A histidine on a helix of 5-formyltetrahydrofolate cyclo-ligase, from an unclassified Bifidobacterium, marked the site for this 67-residue minibinder. A valine and an alanine lay along the same helical face, surrounded by polar and charged side chains. All structures and binding outcomes described here were computed, and none was measured.

Target sequence: MNDKAEKIDAHKQVMRHEAIRIRKEIGEGERAEAGERLGKLAASLVNNSPTVDLKPGDSAAAYVSMGTEVPTFELLDTLVQRGLRMLVPRLGKGRDIGWSEYDGKTGLRQMPHTATGGLRPAEPEGEILGPEAIADAKIVFIPAFAIDLDGTRLGRGGGWYDQVLGLCREDALKIGVCWDREFIDHHHAVPREEHDIPVDVIMTDKRIITI

Starting binder: MTPEEETEYKVELFQDVLEDLLETFRDDEPELRRQARAILNFMLERAADEAERERFRRVYREVLARA

Here is the predicted structure of the unmutated complex.
Amino acid sequence: MNDKAEKIDAHKQVMRHEAIRIRKEIGEGERAEAGERLGKLAASLVNNSPTVDLKPGDSAAAYVSMGTEVPTFELLDTLVQRGLRMLVPRLGKGRDIGWSEYDGKTGLRQMPHTATGGLRPAEPEGEILGPEAIADAKIVFIPAFAIDLDGTRLGRGGGWYDQVLGLCREDALKIGVCWDREFIDHHHAVPREEHDIPVDVIMTDKRIITI
Amino acid sequence: MTPEEETEYKVELFQDVLEDLLETFRDDEPELRRQARAILNFMLERAADEAERERFRRVYREVLARA
């Protein structure tokens, strides 16, 4: 690993730990209210987007929140109720990208821990779709620990969403989702690698910021 | 936040990162030391003064002594 990449990794690790420390202090009531607001903001974005024309049946991608993330359950339900075909991560064998449709009718099942103890998000039952399913999505919601004014996001470090972004249709609206305090209101704040794909919109639990 | 409070915050954060590395790489000492050194260098470059740098070096030495 070269010296520049090593410095970027170090910076990212420090930022992730800081975000996690702060998130652990957010109470359940505040999290529930944030999830409610996030759902309303997602509806507003879908209704008022000048760059994406979403119709019933169109595909969108989001994720099932876990741990200390802003809860996405109301976002998911709201968008399903508007008639969107909602895709959420469904992990295949190994590290493959996979998707399943979230329809709001079937409950989410708790995934068992891996043999190494890793937590996994809850997943809908049903057909596992391959990685190419994301190419149909006109709008993609992506979790982050930090996002700056360049739209550079700090993820979990496994590269899963970096691969997802590479598979998106060129005109997909990419929305980074984080807590409001995790939006950094200046440029060049999140370490960026040459091939990182920025998001187009930042959605926090309090507001929408178009880049 | 006072300068002293900010230093304590940074020291605690740095310690948390190092503790996580010890657990993550307990079976890979070369990788542990490589990453821990990179984190130390990051903290030293952004330290406010020499006193703060010495605080970071002390934490580094103390935590890595347990590896």
């Amino acid at each position: 690993m070269n010296d520049k990449a090593e410095k970027i990794d170090a910076h990212k690790q420090v930022m992730r730990h800081e975000a996690i420390r702060i998130r652990k202090e957010i109470g359940e009531g505040e999290r529930a209210e944030a999830g409610e607001r996030l759902g309303k903001l997602a509806a507003s974005l879908v209704n008022n987007s000048p760059t994406v024309d979403l119709k019933p049946g169109d595909s969108a991608a989001a994720y099932v929140s876990m741990g200390t993330e802003v809860p996405t359950f109301e976002l998911l339900d709201t968008l399903v109720q508007r008639g969107l075909r909602m895709l959420v991560p469904r992990l295949g064998k190994g590290r493959d990208i996979g998707w399943s449709e979230y329809d709001g009718k079937t409950g989410l099942r708790q995934m068992p821990h891996t043999a190494t103890g890793g937590l996994r998000p809850a997943e809908p039952e049903g057909e596992i779709l391959g990685p190419e399913a994301i190419a149909d999505a006109k709008i993609v919601f992506i979790p982050a620990f930090a996002i700056d004014l360049d739209g550079t996001r700090l993820g979990r470090g496994g590269g899963w969403y970096d691969q997802v972004l590479g598979l998106c249709r060129e005109d997909a609206l990419k929305i980074g989702v984080c807590w409001d305090r995790e939006f950094i209101d200046h440029h060049h704040a999140v370490p960026r690698e040459e091939h990182d794909i920025p998001v187009d919109v930042i959605m926090t639990d309090k507001r929408i910021i178009t880049i | 936040m006072t300068p002293e409070e900010e230093t304590e915050y940074k020291v605690e954060l740095f310690q948390d990162v190092l503790e996580d590395l010890l657990e993550t790489f307990r079976d890979d000492e070369p990788e542990l030391r490589r990453q821990a050194r990179a984190i130390l260098n990051f903290m030293l470059e952004r330290a406010a003064d020499e006193a703060e740098r010495e605080r970071f070096r002390r934490v580094y030495r103390e935590v890595l002594a347990r590896a």

The starting binder met the site with two helices. Helix 1 faced target V14, H17, E18 and R21, while helix 2 covered the stretch from target E6 to V14. Each step modified the best design so far, the incumbent, and was judged against it.

Step 1, E12->R in binder helix 1, was predicted to be harmful. The glutamate had formed a salt bridge with target R21, and the variant could not be placed reliably on the target. Reversing the charge probably replaced an attraction with repulsion between two arginines.

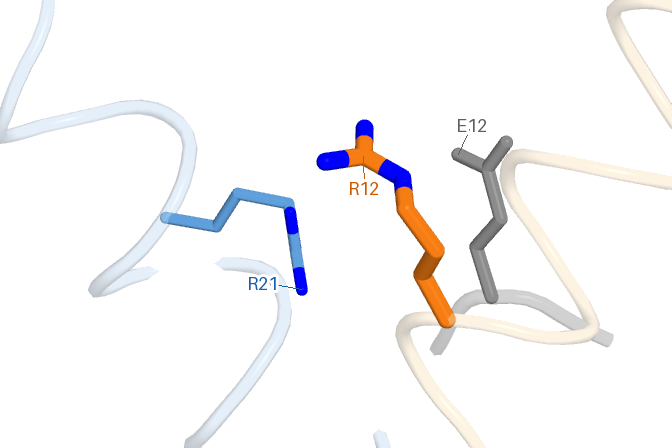
Binder E12->R beside target R21, with the old side chain in gray, the new one in orange and the target in blue. Here and below, any dashes link polar atoms that lie close in one sampled model; the text goes by what most predictions agree on, which may be fewer bonds.

Step 2 made L13->A in helix 1, and predicted affinity decreased sharply. The leucine had rested against target V14, H17 and E18, whereas the alanine variant had no dependable binding mode. A lone methyl group likely could not fill the space that leucine had occupied.

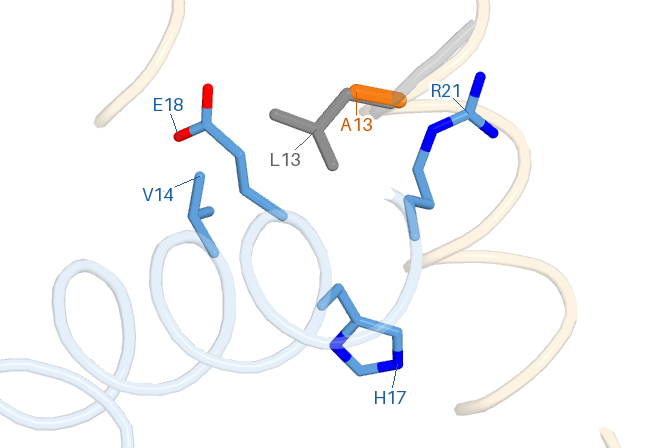
L13->A with target V14, H17, E18 and R21, the variant overlaid on the earlier pose.

In step 3, I39->F in helix 2 was strongly disfavored by the calculation. Isoleucine had fitted against target A10, Q13 and V14. No trustworthy complex emerged with phenylalanine, perhaps because its rigid ring, although also hydrophobic, was too bulky for that spot.

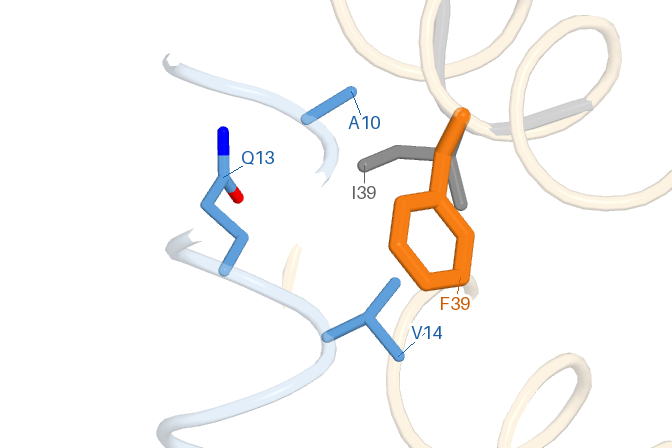
I39->F superposed on the earlier pose, with target A10, Q13 and V14.

Step 4 combined E12->D + D16->N + A38->T and underperformed badly in silico. Binder E12 and D16 had both paired with target R21, while A38 in helix 2 had only grazed target E6 and A10. The variant's placement was uncertain. Shortening one acid and neutralizing the other plausibly loosened the hold on R21, but the branched threonine could also have contributed.

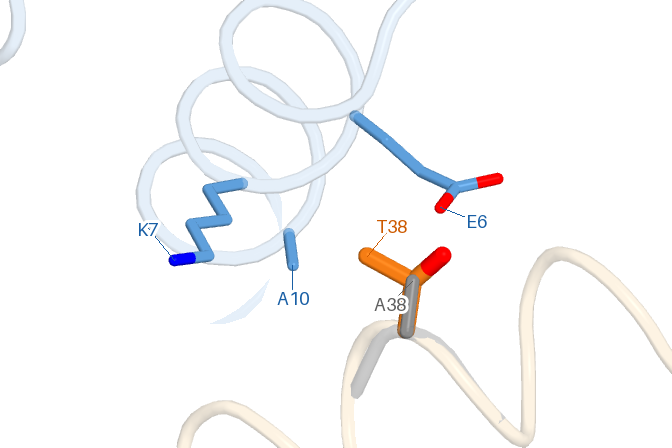
A38->T near target E6, K7 and A10, with the variant laid over the earlier pose.

Step 5, L13->I + V17->Y + F42->W, left predicted affinity about unchanged. The original residues had together covered target H11, V14, H17 and E18, but the variant was modelled on a different surface. There, binder I13 met target M66 and L91, Y17 met M66 and P121, and W42 met L91, P121 and E123. The tie therefore said little about how these side chains suited the original site, and the starting design remained the incumbent.

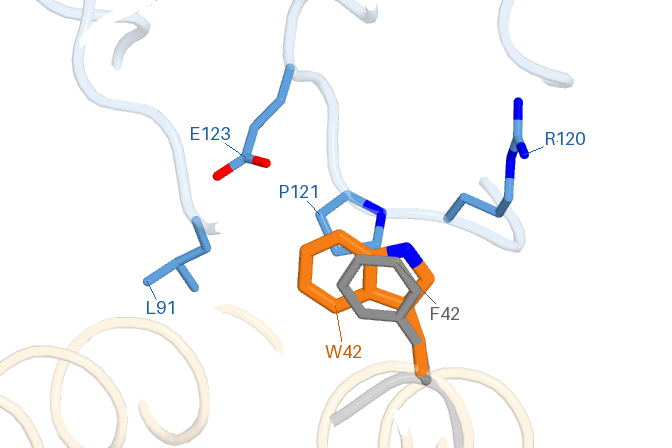
F42->W with target L91, R120, P121 and E123, the old binder overlaid on the new pose.

Step 6 introduced V17->I in helix 1, which was predicted to be helpful. Like the valine before it, isoleucine lay against target V14 and H17. Its extra carbon probably filled the same space more snugly while preserving the branched shape. The substitution was carried forward.

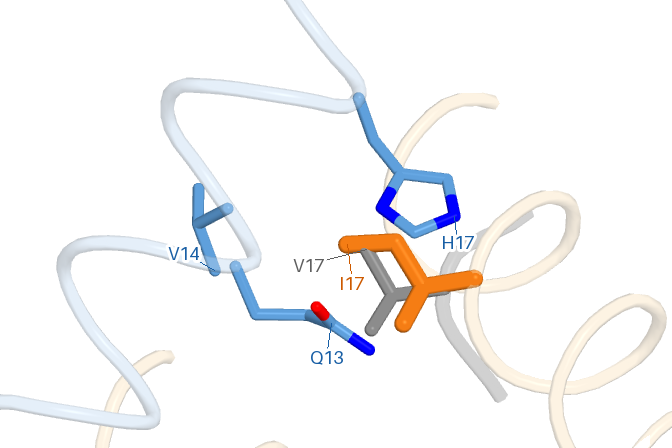
Binder V17->I alongside target Q13, V14 and H17.

With F42->Y in helix 2, step 7 produced a large increase in predicted affinity. Both rings sat against target H11 and V14, so the contacts did not explain the gain. The hydroxyl may have suited the partly polar surroundings near H11, although no hydrogen bond was identified. Y42 joined I17 in the incumbent.

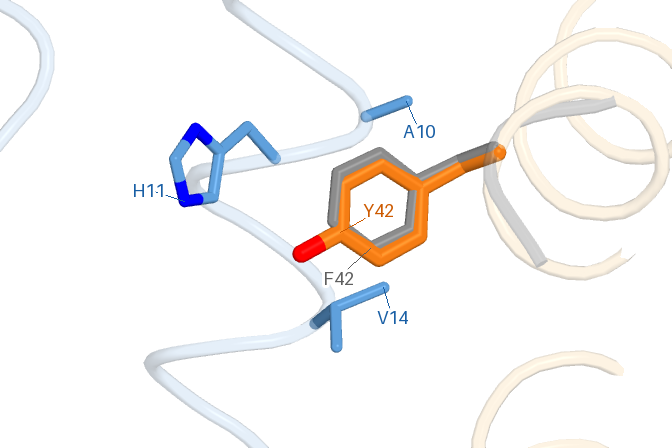
F42->Y with target A10, H11 and V14.

Step 8, E12->Y, was predicted to be very harmful. It removed the carboxylate that had paired with target R21, and the model no longer settled on a reliable arrangement. Taken with step 1, this suggested that losing the negative charge was costly even when no positive charge took its place.

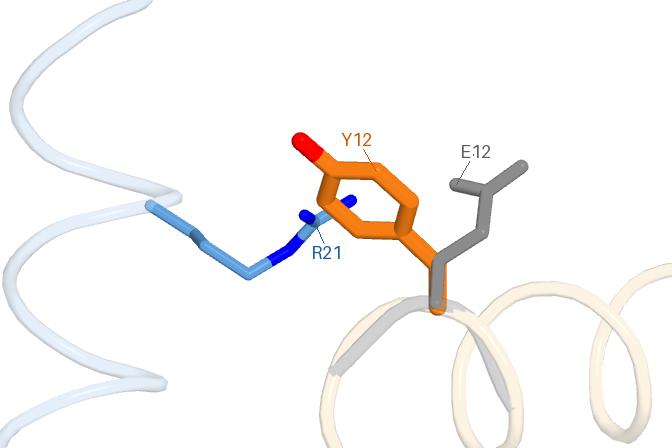
E12->Y beside target R21, with the variant superposed on the earlier pose.

In step 9, L21->Q + A38->L + M43->F outperformed the incumbent in silico. Binder L21 in helix 1 had only brushed target Q13, whereas glutamine formed a hydrogen bond with it. In helix 2, L38 leaned on target E6, which alanine had scarcely reached, and F43 met target V14, where methionine had made no lasting contact.

Elsewhere, binder E45 regained a salt bridge to target K7 that the starting design had also made, and L13 lost contact with target R21. Pairing amide with amide and extending the nonpolar surface were both plausible benefits, but no single substitution could be credited. All three were kept, along with I17 and Y42.

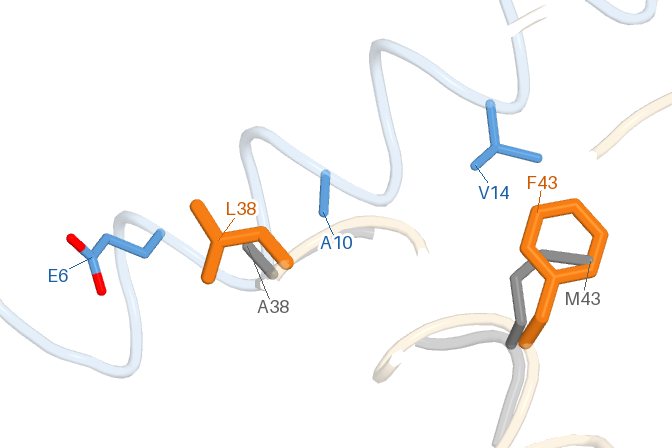
A38->L + M43->F with target E6, A10 and V14.

Step 10 made Q35->F in helix 2, and the calculation heavily disfavored it. Glutamine had hydrogen-bonded to target Q13, and the variant lacked a credible bound position. Phenylalanine could not replace that bond, and its ring probably fitted poorly among polar neighbors.

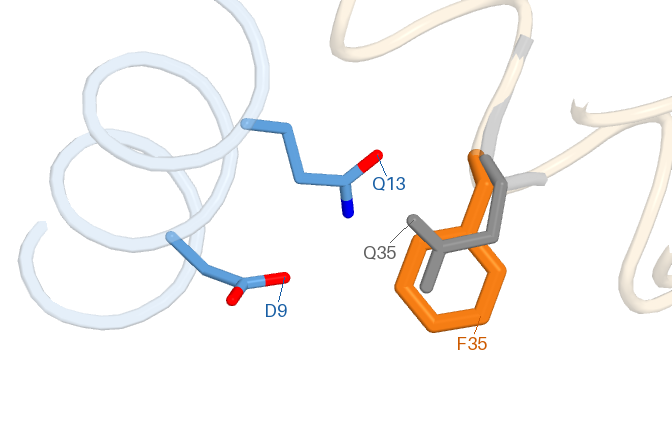
Q35->F near target D9 and Q13.

For step 11, R34->Y + I39->T + Y42->L in helix 2, predicted affinity decreased steeply. Binder R34 had formed a salt bridge with target E6, which tyrosine exchanged for a hydrogen bond and packing. T39 failed to maintain isoleucine's contact with target A10 and Q13, while L42 still covered H11 and V14 and also reached A10. The binder shifted, and its D20 lost the hydrogen bond to target H17. The new contacts apparently did not make up for the old, though the cost could not be divided among the substitutions.

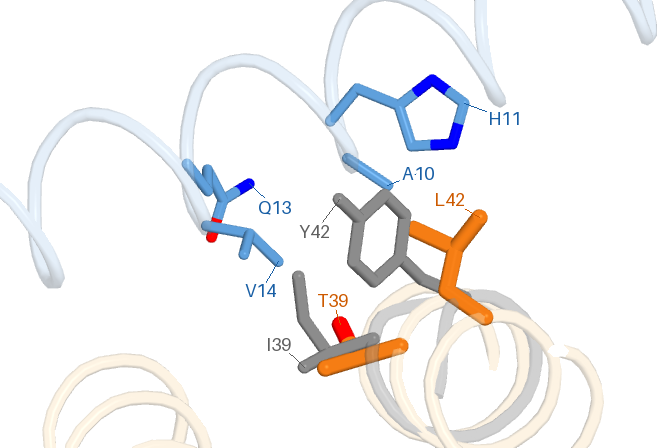
I39->T + Y42->L with target A10, H11, Q13 and V14.

Step 12, Y9->H + Q35->Y + I39->N, underperformed by a wide margin in silico. Binder Y9 in helix 1 had both hydrogen-bonded to target E18 and lain against it, but histidine only skimmed E18 and R21. Y35 gave up the bond to target Q13 for a faint touch on D9, and N39 hardly engaged the patch that isoleucine had covered. Binder D20 gained packing against target H17, while E45 lost its pairing with K7. Loosening at all three substituted positions probably outweighed that one gain.

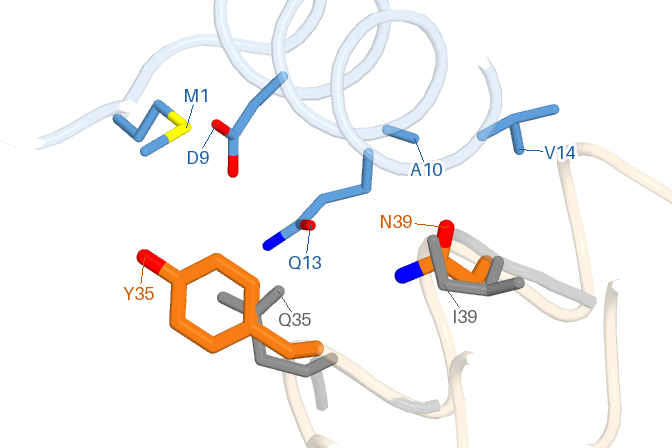
Q35->Y + I39->N with target M1, D9, A10, Q13 and V14.

Step 13 placed D20->L in helix 1, a substitution predicted to be severely harmful. Aspartate had hydrogen-bonded to target H17, and leucine made only glancing contact with it. The histidine seemed to need a polar partner here, even though it accepted hydrophobic packing from binder positions 13 and 17.

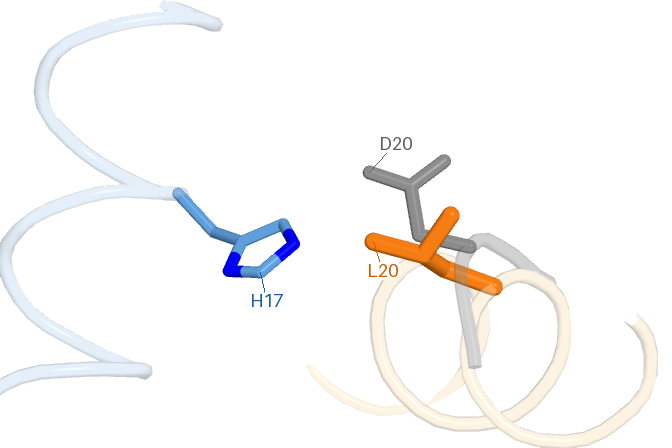
D20->L beside target H17.

In step 14, I39->N greatly decreased predicted affinity. Isoleucine's packing against target A10 and Q13 gave way to marginal contact with A10, Q13 and V14. Binder L13 picked up target R21, but Q35 lost its hydrogen bond to Q13 and E45 its salt bridge to K7. This substitution was thus damaging without its companions from step 12, possibly because the fit of isoleucine also held helix 2 in position for its polar contacts.

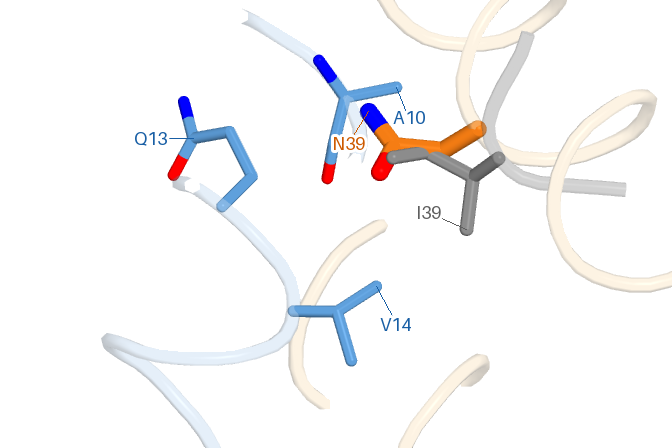
I39->N with target A10, Q13 and V14.

Step 15, I17->V + Q21->E + F43->V, was strongly disfavored by the calculation. Binder I17 had covered target V14 and H17, Q21 had bonded to Q13, and F43 had rested on V14. No convincing complex was found for the variant. Undoing the gain from step 6 likely contributed, but the new charge at position 21 and the smaller side chain at 43 were not tested separately.

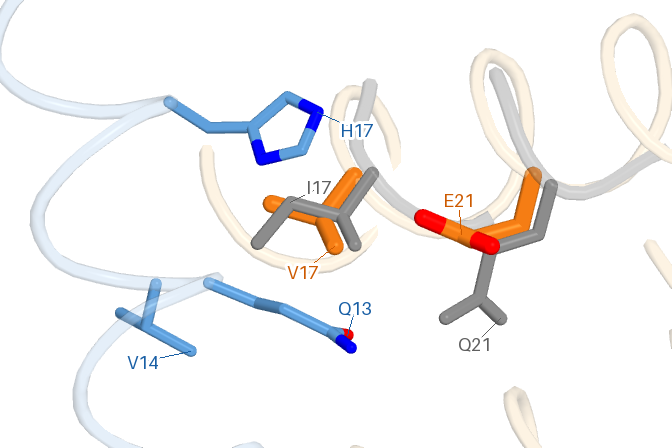
I17->V + Q21->E with target Q13, V14 and H17.

The best design overall came from step 9 and carried V17->I + L21->Q + A38->L + F42->Y + M43->F. It far outperformed the starting binder in silico, and its interface was predicted with confidence.

Final binder: MTPEEETEYKVELFQDILEDQLETFRDDEPELRRQARLILNYFLERAADEAERERFRRVYREVLARA

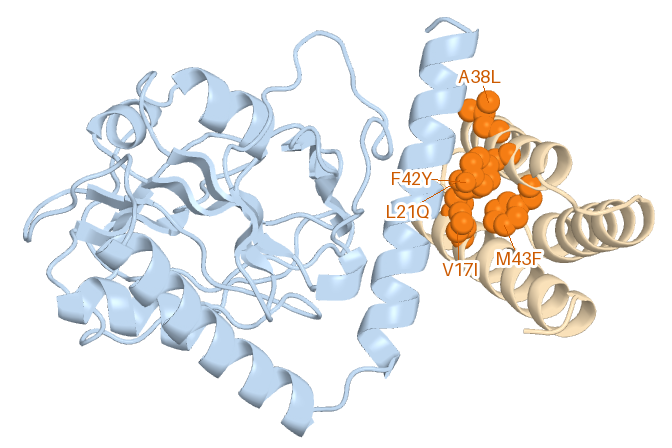
The whole final complex, with the target in pale blue, the binder in pale orange and the side chains that differ from the start as orange spheres.

The predictions favored a closely fitted hydrophobic center over target A10, V14 and their neighbors. On the binder, that meant leucine at 13, isoleucine at 17 and 39, and tyrosine at 42, each supported by a single-substitution comparison. L38 and F43 extended this surface, although they were favored only as a group with Q21.

Around that center, the favored binder gave the target's polar residues matching partners. Acids at 12 and 16 faced target R21, D20 bonded to H17, glutamines at 21 and 35 bonded to Q13, and Y9 met E18, while R34 and E45 paired with target E6 and K7. The evidence was most direct for binder E12, D20 and Q35. The changes to avoid, by these predictions, were removing the negative charge at 12, trimming 13 to alanine, putting a bulky ring or a polar amide at 39, and replacing the hydrogen-bonding groups at 20 or 35 with hydrophobic side chains.